Mutating a nanobody against a cyclic nucleotide-binding protein

The target is a cyclic nucleotide-binding protein from Thermodesulfobacteriota: MERFLTRIGLSDENASHELVSLFTEKKVVGGDILFNYNDPAEELFFLIEGHLAVHKYTGFLEKTQVIALIDPGAIVGECAILQQHKRSTRVTAIQDSKLLCLTKNNFVKFQEAFPEVANAILQYLLSIVSLRLEKTSERLARIL

The starting binder is a nanobody, numbered sequentially rather than by an antibody scheme: EVQLVESGGGLVQAGGSLRLSCVASGINVRTNLLAWYRQPPGNERDWVATIFIGLLVYADSVKGRFTVSRDNAKNTLYLQMNSLEPEDTATYYCWDYLRQIWGQGTLVTVSS

Nothing here is measured in an experiment; the structures and binding outcomes are all computed predictions.

Variant 1. Problem: Leu55, in the binder's CDR2 loop, rests against the target's Leu19 and Phe23. What does p.Leu55Gln do to binding? Solution: It is predicted to impair binding severely, and the starting design remains the template. The variant cannot be placed reliably on the target. A likely reason is that glutamine brings a polar amide to a greasy patch that offers little to replace its hydrogen bonds with water.

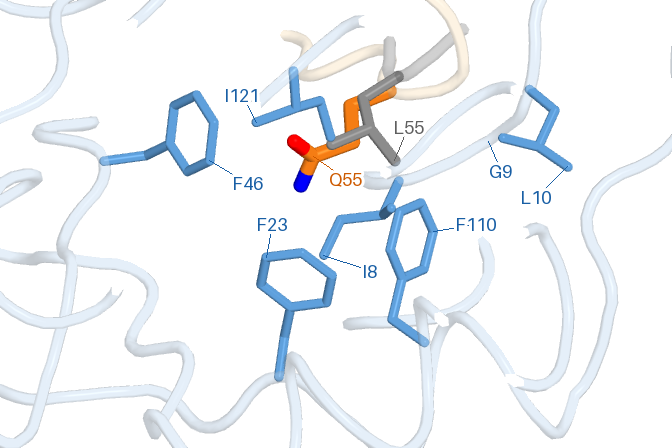
The p.Leu55Gln variant laid onto the template's pose, with the old side chain gray, the new one orange and target residues, including Leu10, Phe23 and Phe46, blue. Dashes in these pictures mark polar contacts in a single prediction; the text goes by what most predictions agree on, which may be fewer bonds.

Variant 2. Problem: The binder's Phe52, also in CDR2, lies against Ile121 and Tyr124 on a target helix. Is p.Phe52Asp a help, a hindrance or neither? Solution: A major hindrance to predicted binding, so Phe52 stays. No dependable pose emerges. Aspartate removes a broad hydrophobic surface and adds a charge that is probably costly to bury here.

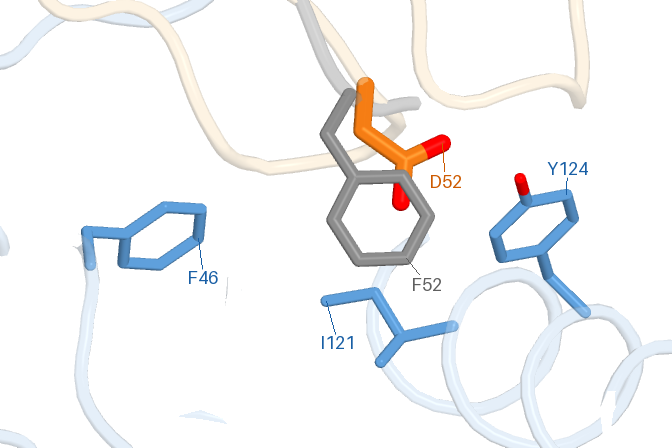
The p.Phe52Asp variant laid onto the template's pose, beside target Phe46, Ile121 and Tyr124.

Variant 3. Problem: The mutation p.Phe52Val replaces the same ring, beside target Ile121 and Tyr124, with a small hydrophobic side chain. Does it strengthen the binder's hold? Solution: No, predicted binding gets much weaker, and the template is kept. The pose is again uncertain. Since valine fails as well as aspartate, the position seems to need the reach or flat face of the ring, beyond hydrophobicity alone.

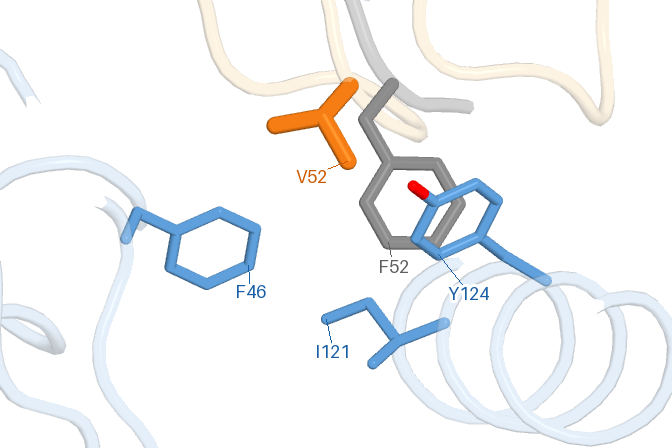
The site of p.Phe52Val, with target Phe46, Ile121 and Tyr124.

Variant 4. Problem: Tyr58, in the binder's CDR2, has no consistent contact with the target. What is the verdict on p.Tyr58Ile? Solution: Unfavourable, with weaker predicted binding, so Tyr58 stays. Isoleucine makes no lasting contact either, but the pose shifts, bringing binder Leu33 against target Phe46 and binder Val57 against target Ile48. These gains do not explain the decline; tyrosine may help support the loop's shape.

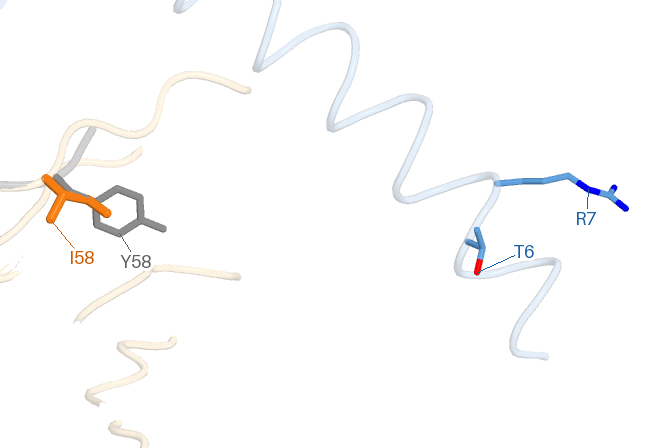
The site of p.Tyr58Ile, with target Thr6 and Arg7.

Variant 5. Problem: The binder's Thr50, in CDR2, forms a hydrogen bond to the backbone of target Gly73. Where does the p.Thr50Gln variant land relative to the template? Solution: Far below it in predicted binding, and it is set aside. The model gives no trustworthy arrangement of the pair. Glutamine can also form hydrogen bonds, but it may be too long for a spot so near the target's backbone.

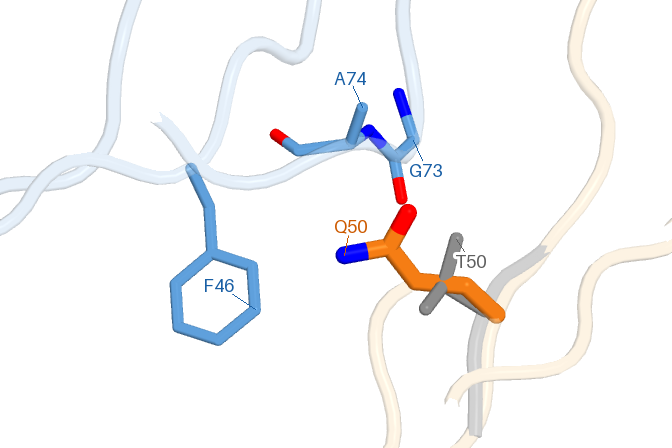
The p.Thr50Gln variant laid onto the template's pose, beside target Phe46, Gly73 and Ala74.

Variant 6. Problem: Trp95, in the binder's CDR3, only grazes target Ala74. Would the p.Trp95Val variant bind better or worse than the template? Solution: Much worse, by prediction, so Trp95 is kept. The variant has no well-defined position on the target. Losing so light a contact hardly explains this; perhaps the large indole ring props up neighbouring binder residues that do meet the target.

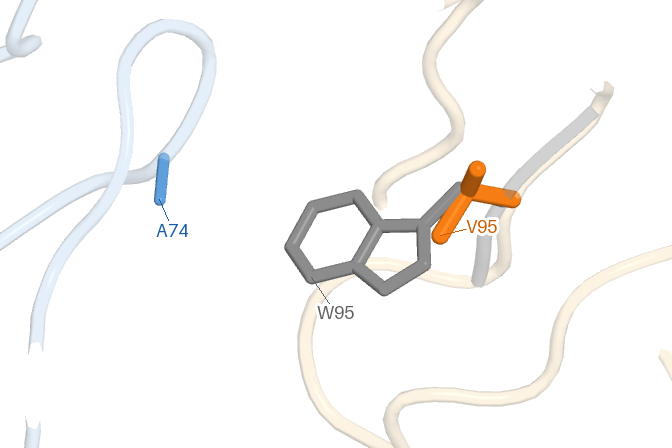
The p.Trp95Val variant laid onto the template's pose, beside target Ala74.

Variant 7. Problem: The binder's Ile51, between Thr50 and Phe52 in CDR2, makes no sustained contact with the target. What does p.Ile51Leu do to binding? Solution: It leaves predicted binding about the same, and the template retains Ile51. Leucine does not engage the target either. The side chain probably faces into the nanobody, where a hydrophobic residue of the same size can serve.

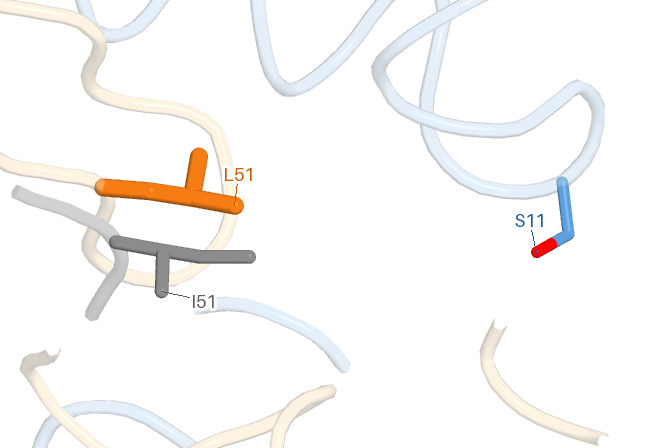
The site of p.Ile51Leu, with target Ser11.

Variant 8. Problem: Tyr97, in the binder's CDR3, nestles against target Ala74, Ile75 and Ile128. Would you call p.Tyr97Leu a help, a hindrance or neither? Solution: A serious hindrance to computed binding, and Tyr97 stays. No convincing complex is found. Leucine keeps the hydrophobic character, but plausibly cannot span these target residues as the longer aromatic side chain does.

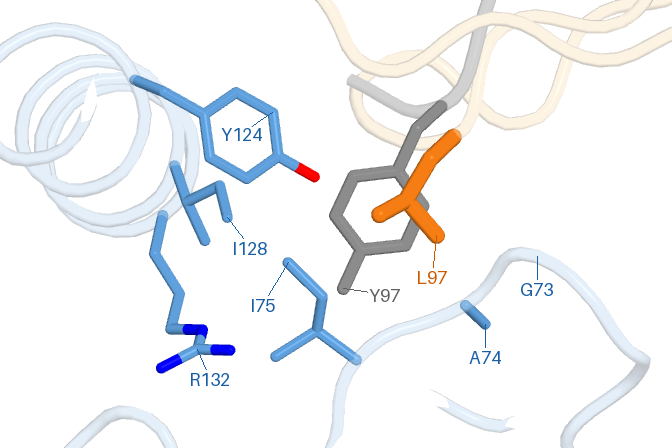
The site of p.Tyr97Leu, with target residues including Ala74, Ile75 and Ile128.

Variant 9. Problem: The binder's Leu33, in CDR1, touches target Ile75 and Tyr124, and its backbone forms a hydrogen bond to that tyrosine. Does p.Leu33Ile tighten the binder's grip? Solution: No, predicted binding is far weaker, and the template stands. The pose is too uncertain to read contacts from. Isoleucine matches leucine in size but branches right next to the backbone, where extra bulk may crowd the fit around target Tyr124.

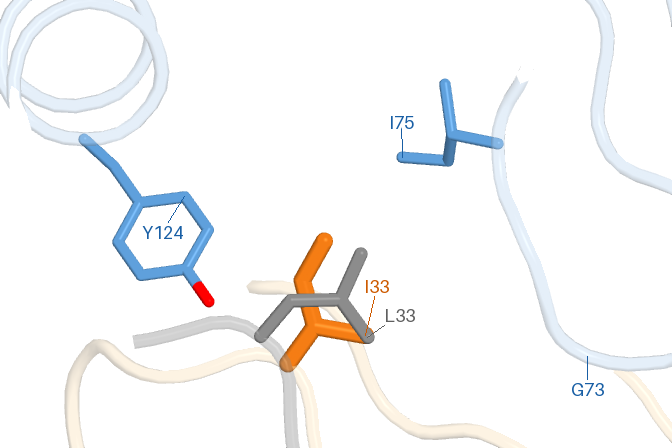
The site of p.Leu33Ile, with target Gly73, Ile75 and Tyr124.

Variant 10. Problem: Gly54, in the binder's CDR2, just brushes target Gly9. What is the verdict on p.Gly54Thr? Solution: Strongly unfavourable for predicted binding, so Gly54 remains. The model does not settle on a pose. Glycine permits tight turns and close approaches, so a branched threonine may distort the loop or collide with the target.

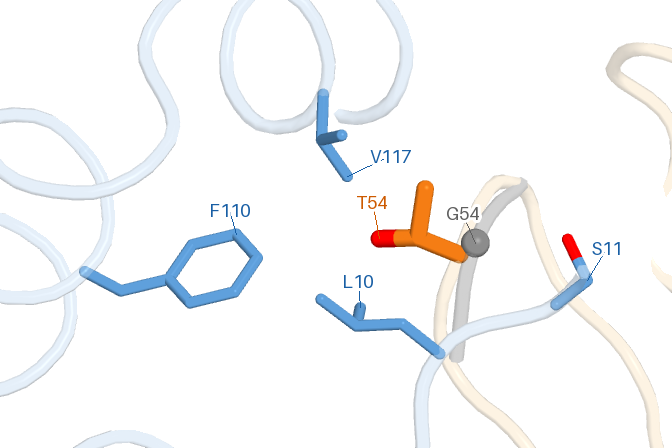
The p.Gly54Thr variant laid onto the template's pose, beside target Leu10, Ser11, Phe110 and Val117.

Variant 11. Problem: Return to binder Thr50 and its hydrogen bond to the backbone of target Gly73. Where does the p.Thr50Asn variant fall relative to the template? Solution: Far below it in computed binding, and Thr50 is kept. Its placement on the target is unreliable. Asparagine is shorter than glutamine, yet both fail, which suggests that threonine's compact shape matters more than the mere ability to form a hydrogen bond.

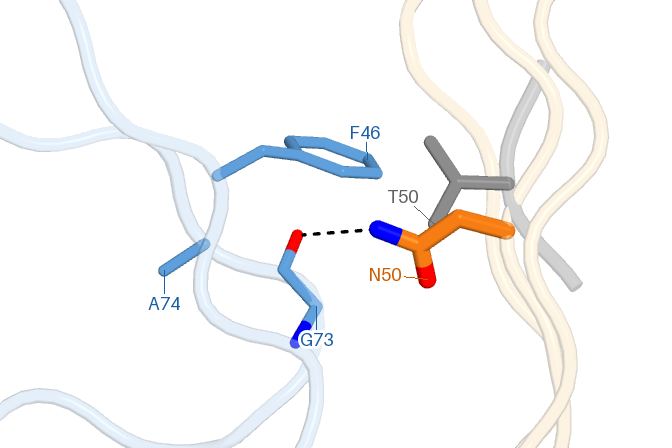
The site of p.Thr50Asn, with target Phe46, Gly73 and Ala74.

Variant 12. Problem: The binder's Asn32, in CDR1, leans on target Tyr124. Would the p.Asn32Tyr variant bind better or worse than the template? Solution: It is predicted to bind far worse and is not carried forward. No credible pose results. Aromatic rings can stack, but there may be no room here for another ring beside the target's tyrosine.

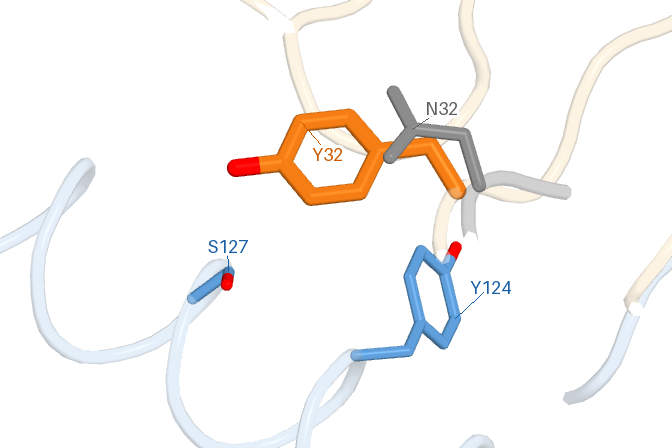
The site of p.Asn32Tyr, with target Tyr124 and Ser127.

Variant 13. Problem: Ile53, in the binder's CDR2, sits against target Val117, Ala120 and Ile121. What does p.Ile53Phe do to binding? Solution: It enhances predicted binding, and this variant becomes the template. Phenylalanine meets the same target residues, probably covering their hydrophobic surface more fully. The pose also shifts: binder Arg30 gains a salt bridge with target Asp12, while binder Leu33 and Val57 reach target Phe46 and Ile48, respectively. Binder Thr50 loses its hydrogen bond to target Gly73, so that bond appears dispensable in this pose.

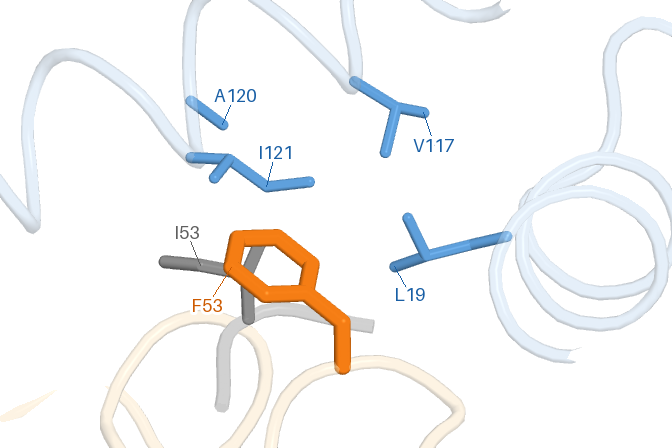
The site of p.Ile53Phe, with target Leu19, Val117, Ala120 and Ile121.

Variant 14. Problem: In the template carrying Phe53, binder Asn32 still rests on target Tyr124. Is p.Asn32Ser a help, a hindrance or neither? Solution: A large hindrance to predicted binding, so Asn32 stays. Serine only skims Tyr124, and the binder adopts a different pose. With both the larger tyrosine and the smaller serine faring badly, asparagine's size and amide group seem well matched to this spot.

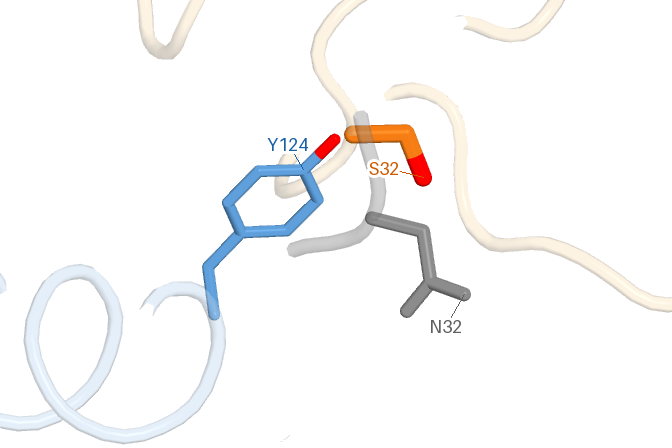
The site of p.Asn32Ser, with target Tyr124.

Variant 15. Problem: Binder Leu33 now touches target Phe46, Ile75 and Tyr124, and keeps its backbone hydrogen bond to Tyr124. Does p.Leu33Ala strengthen the binder's hold? Solution: Yes, it strengthens predicted binding, and Ala33 joins Phe53 in the template. Alanine retains only the packing against Tyr124, and the pose shifts. Binder Asn28 now touches and hydrogen-bonds to target Glu2, and binder Arg30 lies against target Leu5. In exchange, binder Tyr37 loses its hydrogen bond to the backbone of target Pro72, binder Trp47 leaves that proline, and binder Thr50 parts from target Phe46. A small, unbranched side chain may let CDR1 settle in a way that isoleucine, tried on the earlier template, does not.

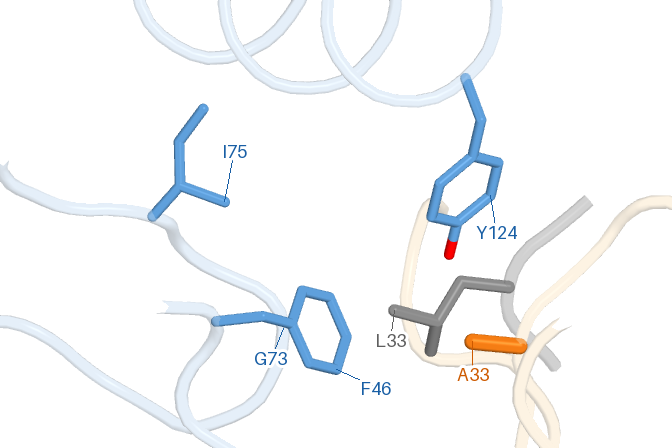
The site of p.Leu33Ala, with target Phe46, Gly73, Ile75 and Tyr124.

The best design overall carries p.Leu33Ala and p.Ile53Phe, has a confidently modelled interface, and is predicted to bind far better than the start: EVQLVESGGGLVQAGGSLRLSCVASGINVRTNALAWYRQPPGNERDWVATIFFGLLVYADSVKGRFTVSRDNAKNTLYLQMNSLEPEDTATYYCWDYLRQIWGQGTLVTVSS

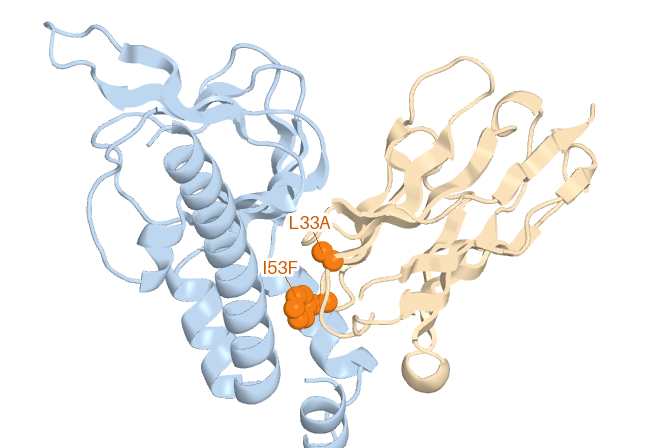
The final complex, with the target pale blue, the binder pale orange and the side chains of Ala33 and Phe53 as orange spheres.

What, then, does this target want from a binder? The predictions favour a hydrophobic CDR2 with aromatic rings at positions 52 and 53. In the final model, binder Phe52 meets target Phe23, Phe46, Leu100 and Tyr124; binder Phe53 covers target Ala120, Ile121 and Tyr124; and binder Leu55 lies against target Val20, Phe23 and Leu100. The target's Tyr124 is a hub, also touched by binder Asn32, Ala33 and Leu98. Around it, the predictions favour a medium-sized amide at 32 and a small side chain at 33.

In CDR3, they favour keeping the large aromatics. Binder Trp95 ends up against target Pro72, while binder Tyr97 contacts target Phe46, Ile48, Pro72 and Gly73 and hydrogen-bonds to the backbone of Ile48. Salt bridges from binder Arg30 to target Asp12 and from binder Asp60 to target Lys27 accompany this packing, although no variant tests them directly.

The predictions argue against polar or charged replacements at binder positions 52 and 55, smaller aliphatic residues at 52, 58, 95 and 97, amides in place of the compact Thr50, and branching next to the backbone at 33 or in place of Gly54. Overall, they favour broad hydrophobic side chains where the target offers a greasy surface, and small ones where the loops seem to need room.